Interviewer: The target is propanediol dehydratase from Lactobacillales.

Target sequence: MSMVAKPVIVVATDSKGQVLNQILFGIEEEQVAFKVEPTVRENTIASAYQAAISSHFGVGIAFDEKHAILHFKGFPENEPLFIVSVDDNESLMNLGINAARLVKGIPFKNLKKGGDL

Starting nanobody sequence: QVQLVESGGGLVQPGGSLRLSCAASGSISDLSLVGWYRQAPGEQRESVASMAAIGYTEYADSVKGRFTISRDNAKNTVALQMNSLKPEDTAVYYCHAELGLLYDFEEYWGQGTQVTVSS

The two are predicted to dock like this:
């Protein structure tokens, strides 16, 4: 008898487009489930953290016009795991890959400078 | 496919300790979440302790400081060390594991092991 909600990575965004698609391609490459939900915060770090809190696996992503953020519920809200530029498609895909790898507990792919821990 | 088999249950006096073990038939390093649930007669099954793949643990408030979850990926086992046991810890304890797949959800349950805390 299942006692848990469906496990998903949560991506919080009101946007549809290239940034979202690149992130989702990364998650799908690692074959981990996700759900896209509307944002409920204006601050992008706070939105990623709220997404992480609402995720069964504790993994949340949010982005704005400049940055995409990967967060984990076990971290302090103001200390997200990764921040990358939305202008770099490889970094966006690797952010999605790393969100899935966080769920799996396996080594992360490298991200470009400026999106570090 | 993962099969889970619990062991280590039994009868113990209040204040005593037990260590539950859960043997998995597949690699537990691939699992997104492992943990323990318990169910007392007439109660809903409740989460007792869990561990995410990266080692992040959570405990029910009623067991914090008394119970410790651990896992050994090389031996494919998950354990629950239960100290300072109380009569209200009496329940069937179930090993539980989850794997998050794209468009699917897989969870696995053991058959349960009885823990009885009684004078």
């Amino acid at each position: 008898m299942s006692m848990v909600a469906k496990p998903v990575i949560v991506v919080a965004t009101d946007s549809k487009g290239q940034v979202l698609n690149q992130i989702l391609f990364g998650i799908e490459e690692e074959q981990v489930a996700f759900k896209v939900e509307p944002t409920v915060r204006e601050n992008t770090i706070a939105s990623a953290y709220q997404a992480a809190i609402s995720s069964h696996f504790g993994v949340g992503i949010a982005f704005d016009e400049k940055h995409a953020i990967l967060h984990f519920k076990g971290f302090p809200e103001n200390e997200p795991l990764f921040i990358v530029s939305v202008d770099d498609n490889e970094s966006l895909m690797n952010l999605g890959i790393n969100a899935a790898r966080l769920v799996k507990g396996i080594p992360f792919k490298n991200l470009k400078k400026g999106g570090d821990l | 496919q993962v099969q889970l088999v619990e062991s280590g249950g039994g009868l113990v006096q209040p204040g005593g300790s037990l260590r539950l073990s859960c043997a998995a038939s597949g690699s537990i390093s691939d699992l997104s979440l492992v943990g323990w649930y318990r169910q007392a007669p007439g109660e809903q099954r409740e989460s007792v302790a869990s561990m995410a793949a990266i080692g992040y643990t959570e405990y029910a408030d009623s067991v914090k400081g008394r119970f410790t979850i651990s896992r050994d990926n090389a031996k494919n086992t998950v354990a629950l060390q239960m100290n300072s046991l109380k009569p209200e810890d009496t329940a069937v304890y179930y090993c539980h594991a989850e794997l998050g797949l794209l468009y699917d959800f897989e969870e696995y349950w053991g058959q349960g092991t009885q823990v009885t805390v009684s004078s």

Designer: All structures and outcomes here are computed predictions, and none has been tested experimentally.

Interviewer: Numbering each chain sequentially, the first mutant is Y56D, in the binder's CDR2. What does it do?

Designer: The starting design has no reliable pose, so the tyrosine's partners are unknown. The modelled interface deteriorates. A small acid replaces an aromatic ring, but the pose stays uncertain and gives no explanation. The start remains the working design.

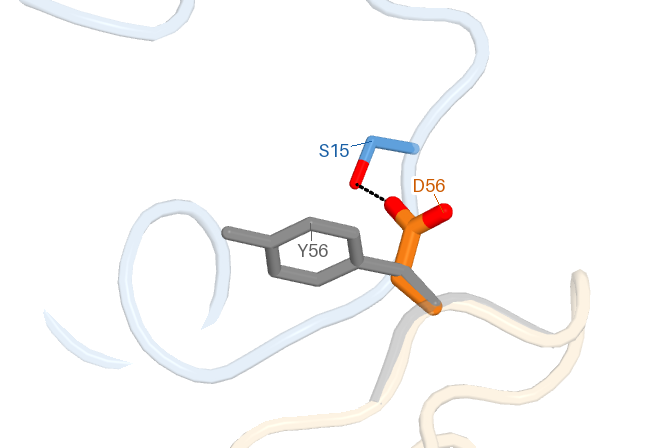
Y56D near target S15, with the old binder overlaid on the new pose, the old side chain gray, the new one orange and target residues blue. Only one of the repeated predictions is pictured each time, with dashes for its possible hydrogen bonds; the discussion ignores those that don't recur across predictions.

Interviewer: What about Y56V, which is hydrophobic and uncharged?

Designer: That is also inferior by the score, with no dependable pose. Both replacements remove the ring, so it may matter here.

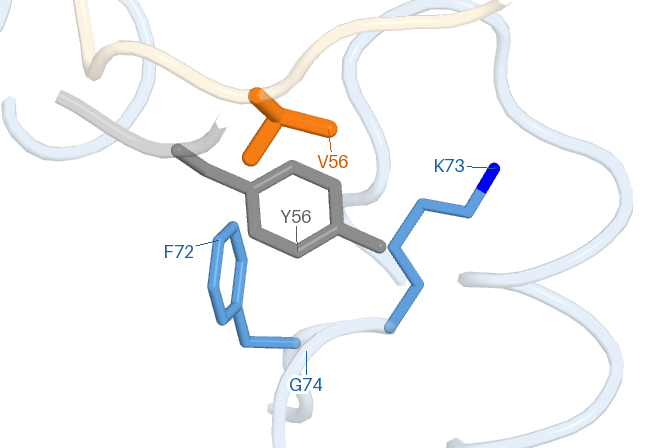
Y56V with target F72, K73 and G74.

Interviewer: I54Y adds a ring nearby in CDR2. How does it fare?

Designer: The isoleucine has no assignable contacts, and the edit is expected to hurt. Tyrosine is larger and more polar, but without a settled pose neither property can be blamed.

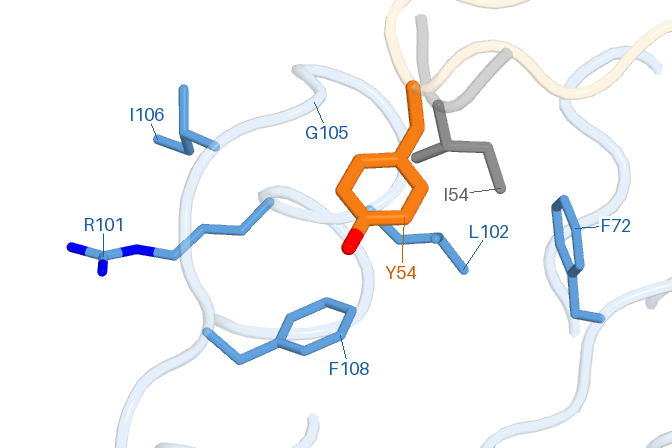
I54Y with target residues including F72, L102 and F108.

Interviewer: And S32A+L102F+Y103E, spanning CDR1 and CDR3?

Designer: This removes a hydroxyl, enlarges a leucine and swaps a ring for an acid, all at positions with unknown partners. The modelled interface deteriorates. Placement remains doubtful, and the edits' effects cannot be separated.

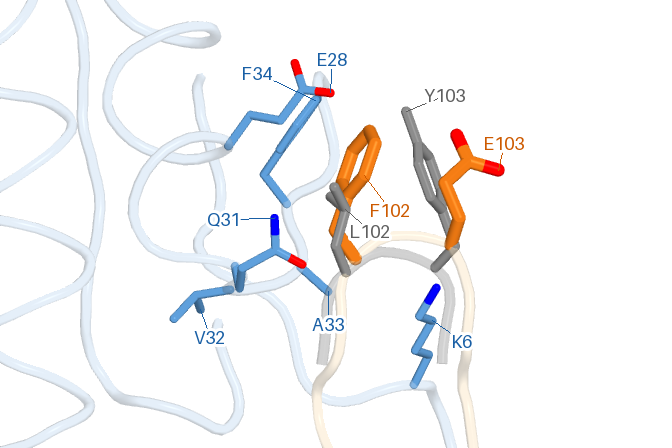
L102F and Y103E with target K6, E28 and Q31 through F34.

Interviewer: What happens with L33F in CDR1?

Designer: The leucine's surroundings are unresolved. The mutant is inferior by the score, and the bulkier phenylalanine has no trustworthy contacts to explain why.

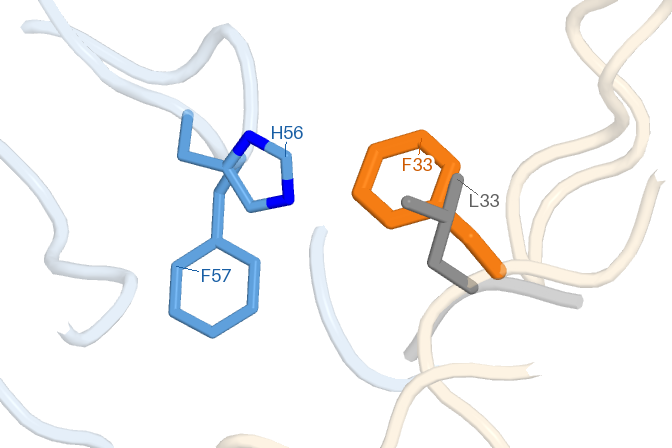
L33F with target H56 and F57.

Interviewer: What does L102F do alone?

Designer: This CDR3 leucine cannot be placed either. Replacing it is expected to hurt, even without the accompanying edits. Both side chains are hydrophobic, so size or shape may be responsible, though the pose remains uncertain.

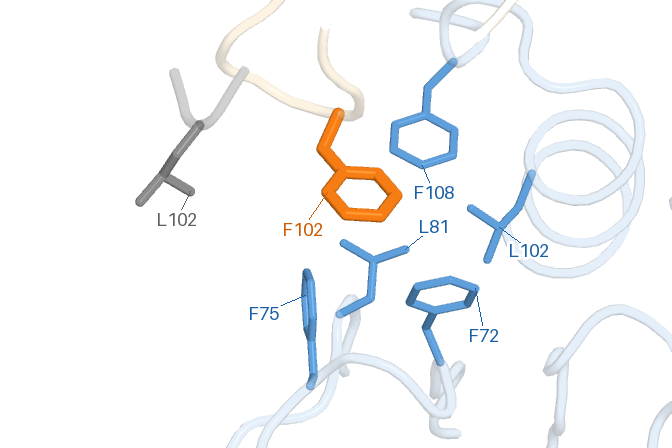
L102F with target residues including F72, F75 and L81, the old binder overlaid on the new pose.

Interviewer: And S32N, back in CDR1?

Designer: An amide replaces a small hydroxyl with no known partner. The modelled interface deteriorates, and no reliable pose emerges to suggest a cause.

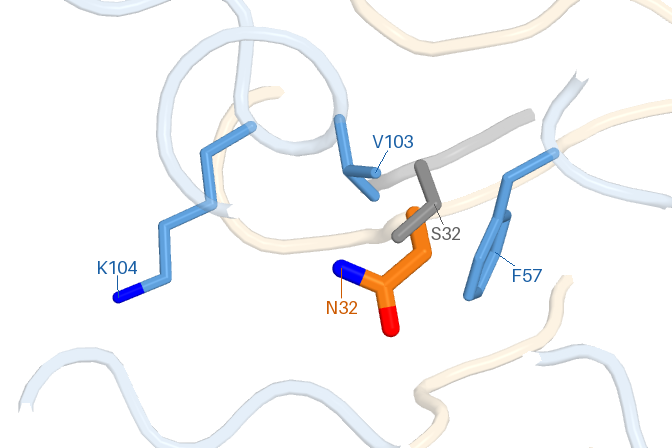
S32N with target F57, V103 and K104.

Interviewer: How about D30S+F105P+E106K?

Designer: CDR1 loses an acid, while CDR3 trades an aromatic residue for proline and reverses a charge. The original contacts are unknown. This mutant is inferior by the score and still cannot be placed. Either the charge shift or proline's restricted backbone could contribute.

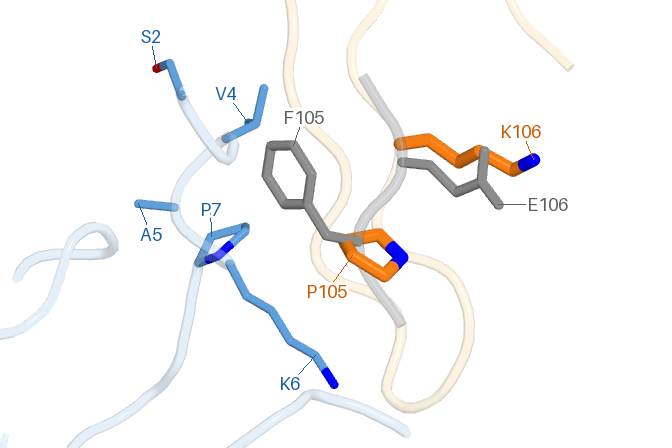
F105P and E106K with target S2 and V4 through P7.

Interviewer: E58D shortens a CDR2 acid while keeping its charge. Does that matter?

Designer: The glutamate has no established partner, and shortening it is expected to hurt. Reach may count as well as charge, but the pose is too uncertain to tell.

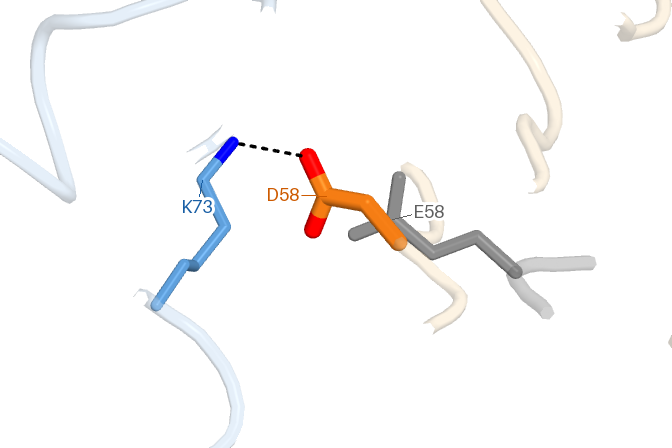
E58D with target K73.

Interviewer: What if the charge is reversed, with E58R?

Designer: The modelled interface deteriorates, again without dependable contacts. Glutamate is preferred to both alternatives, and the working design is still the starting sequence.

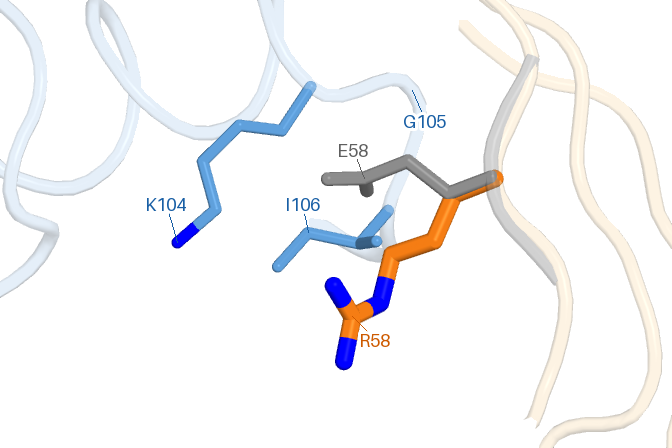
E58R with target K104, G105 and I106, the old binder overlaid on the new pose.

Interviewer: What comes of L101N in CDR3?

Designer: A leucine with no assignable contacts becomes a polar amide. The modelled interface improves, and this becomes the working design. There is now a credible pose, in which the backbone of binder N101 hydrogen bonds to the backbone of target A33. That bond does not use the side chain, so asparagine may act indirectly, perhaps by favoring a loop shape that lets the backbones meet.

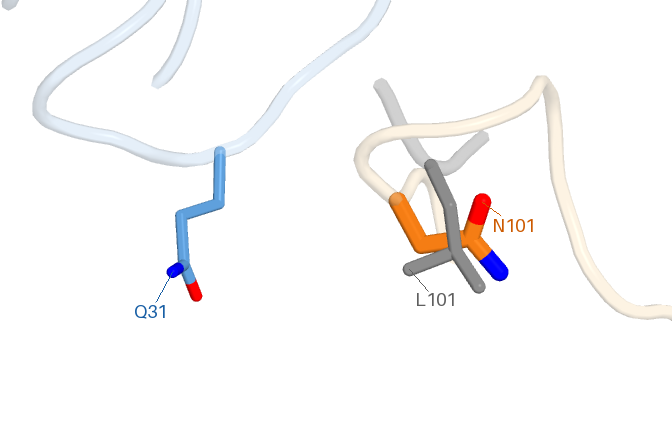
L101N with target Q31.

Interviewer: On that background, what does Y56F do?

Designer: Binder Y56 rests against target F72, K73 and G74. The modelled interface is essentially unchanged, so the edit is not kept. Phenylalanine touches the same residues, suggesting that the ring supplies the packing and the hydroxyl adds little. That also fits the earlier losses with aspartate and valine.

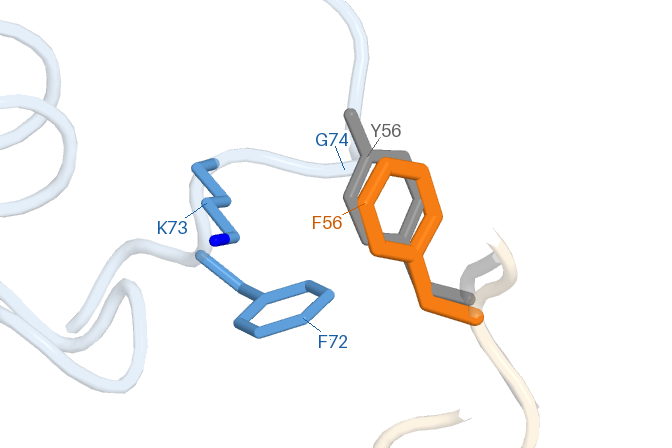
Y56F with target F72, K73 and G74.

Interviewer: And S32D+Y56L+E58A?

Designer: Binder S32 lies against target F57 and V103 and hydrogen bonds to the V103 backbone. Binder Y56 covers target F72 through G74, and binder E58 forms a salt bridge with target K73. The modelled interface deteriorates sharply, and the pose becomes unreliable. Placing a charge beside hydrophobic residues, removing the ring and losing the salt bridge are all plausible causes.

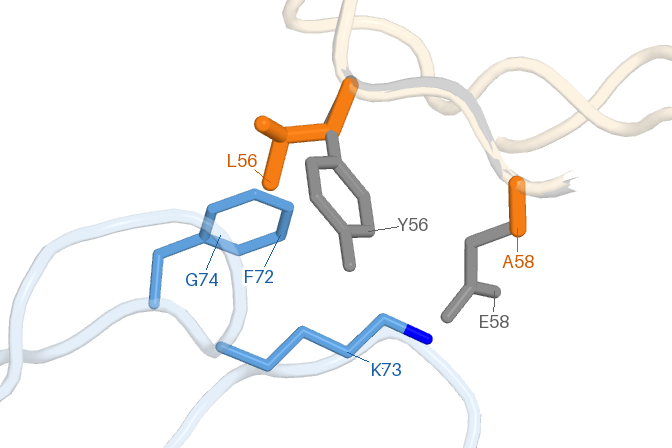
Y56L and E58A with target F72, K73 and G74, the mutant overlaid on the earlier pose.

Interviewer: N101H+Y103F+F105M stays within CDR3. What is the result?

Designer: Binder N101 makes the backbone bond to target A33, which binder Y103 only grazes. Binder F105 sits against target H56 and F57. The mutant is far inferior by the score, with no settled pose. Histidine might alter the loop's shape, or flexible methionine might pack less well than a ring, but no edit is isolated.

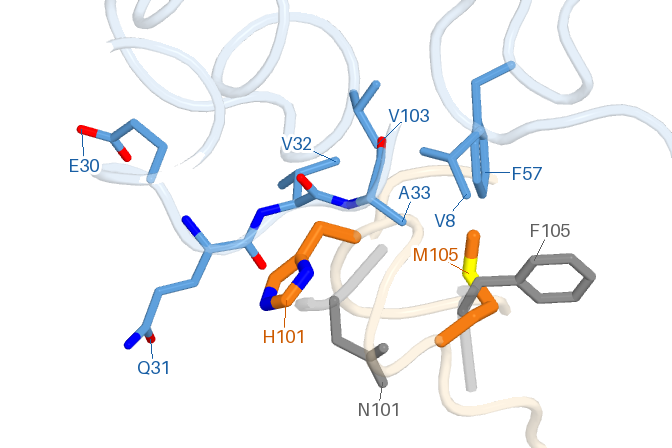
N101H and F105M with target residues including V8, A33 and F57, the mutant overlaid on the earlier pose.

Interviewer: What about D30S+S32N+F105P?

Designer: Binder D30 has no persistent partner, whereas S32 meets target F57 and V103, and F105 meets target H56 and F57. The combination is expected to hurt badly, and the binder can no longer be placed with confidence. Proline removes an aromatic surface and constrains the backbone, making it a suspect, although S32N is also unfavorable alone in the starting design.

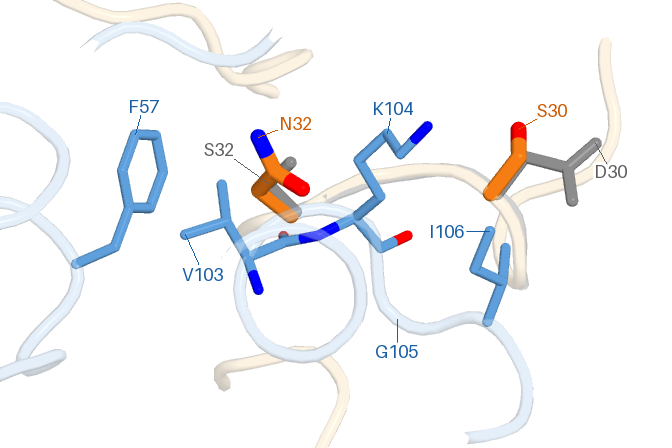
S32N and D30S with target F57 and V103 through I106, the mutant overlaid on the earlier pose.

Interviewer: And the same CDR1 pair in D30S+S32N+L102G?

Designer: Binder L102 leans on target Q31, and their backbones share a hydrogen bond. The modelled interface deteriorates greatly, leaving no trustworthy contacts. Glycine removes the side chain and may loosen the loop, but the CDR1 edits could also be responsible.

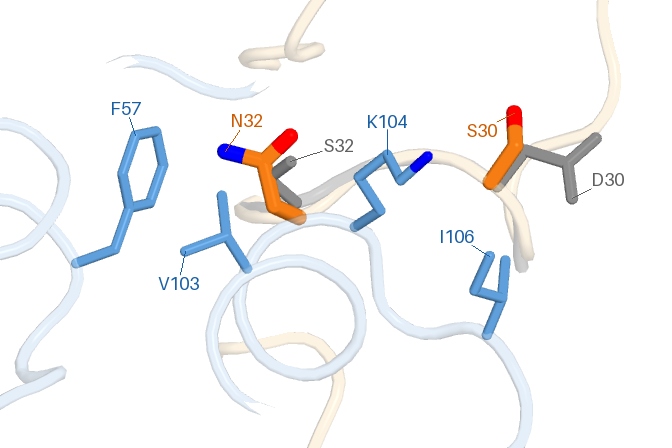
S32N and D30S with target F57, V103, K104 and I106, the mutant overlaid on the earlier pose.

Interviewer: What does the single edit L102Y do?

Designer: It replaces that same leucine against target Q31. The mutant is far inferior by the score and loses the defined pose. Since phenylalanine is also unfavorable here, a large ring may fit poorly where the backbones approach each other. The working design still carries only L101N.

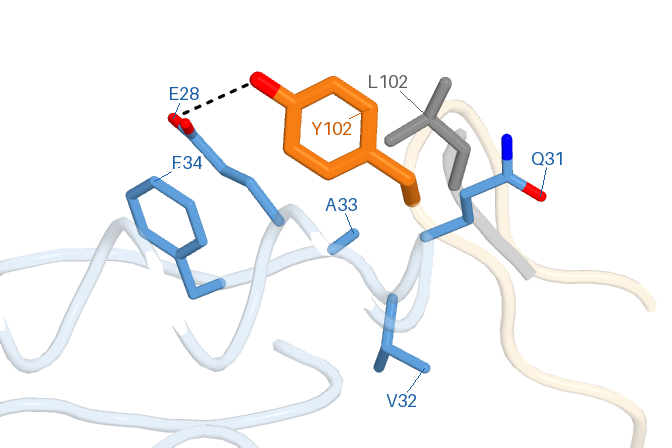
L102Y with target E28 and Q31 through F34.

Interviewer: How does A52Y in CDR2 fare?

Designer: The alanine makes no lasting contact with the target. The edit is expected to help, and it joins L101N in the working design. Binder Y52 reaches target F57, F72 and K73, and hydrogen bonds to K73. It probably fills space that alanine leaves empty, with a side chain suited to both the aromatic residues and a polar partner.

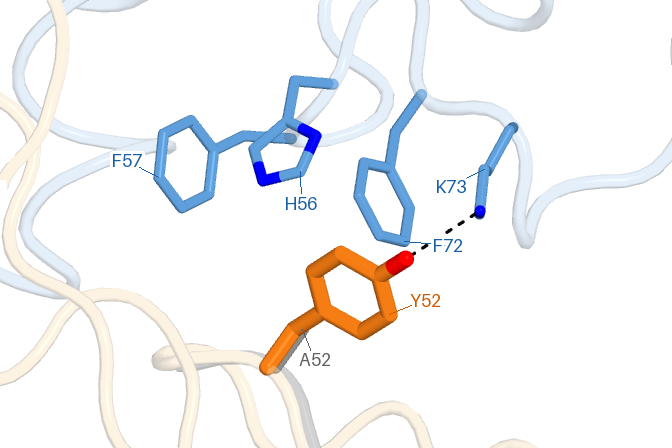
A52Y with target H56, F57, F72 and K73.

Interviewer: What happens with S32Q+Y56F+F105Y?

Designer: Beforehand, binder S32 touches target F57 and V103 and bonds to the V103 backbone. Binder Y56 lies on target F72 and G74, and binder F105 on target H56 and F57. The modelled interface improves greatly, and all three edits enter the working design.

Binder Q32 gives up the hydrogen bond but keeps the packing and extends it to target K104. Binder F56 retains the tyrosine's partners, while Y105 stays on target F57 and exchanges target H56 for V8.

Unedited residues adjust too. The backbone bond to target A33 passes from binder N101 to G100. Binder L33 gains contact with target H56, and binder L102 with target V32, while binder E98 stops packing against target H56 and F57.

The gain may reflect a better seating of CDR1 and CDR3 together. Y56F alone is neutral on an earlier background, which points toward the other edits, but neither can be credited individually.

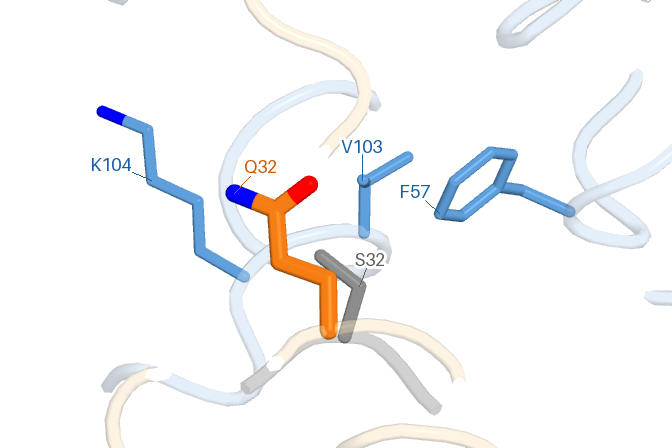
S32Q with target F57, V103 and K104.

Interviewer: Which design is best overall?

Designer: It is L101N+A52Y+S32Q+Y56F+F105Y, which is far superior to the start by the score and has a confidently predicted interface.

Final sequence: QVQLVESGGGLVQPGGSLRLSCAASGSISDLQLVGWYRQAPGEQRESVASMYAIGFTEYADSVKGRFTISRDNAKNTVALQMNSLKPEDTAVYYCHAELGNLYDYEEYWGQGTQVTVSS

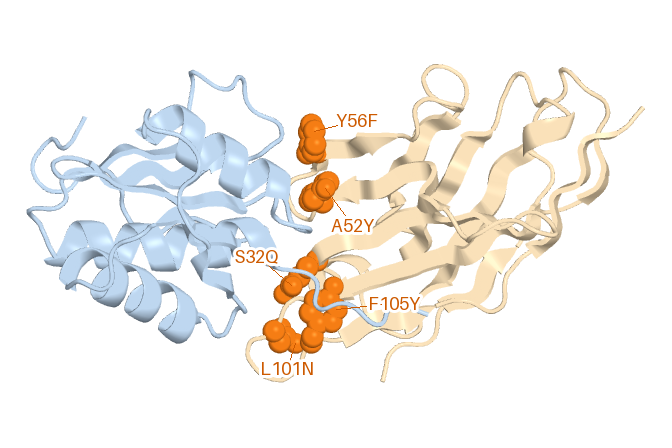
The whole final complex, with the target pale blue, the binder pale orange and side chains that differ from the start as orange spheres.

Interviewer: What does this target want from a binder?

Designer: The predictions favor aromatic and hydrophobic packing around target F57 and F72. Binder Y52 spans both, with binder L33 and Y105 on the F57 side and binder I54 and F56 on the F72 side. Binder Q32 offers a long, neutral side chain to target F57, V103 and K104.

Along target Q31 to A33, they favor backbone hydrogen bonds from binder G100 and L102, with asparagine between them and the leucine's side chain lying against target E28 and Q31 through F34. Acids suit the target's lysines: binder E58 pairs with target K73, and binder E98 and E107 with target K6.

On the binder, the predictions argue against aromatic rings at 102 and losing the ring at 56. Less certainly, because the poses are unreliable, they disfavor S32N, L33F, I54Y and replacing E58. Proline or methionine at 105 and glycine at 102 appear only in unfavorable combinations, so they call for caution, though their individual effects are unknown.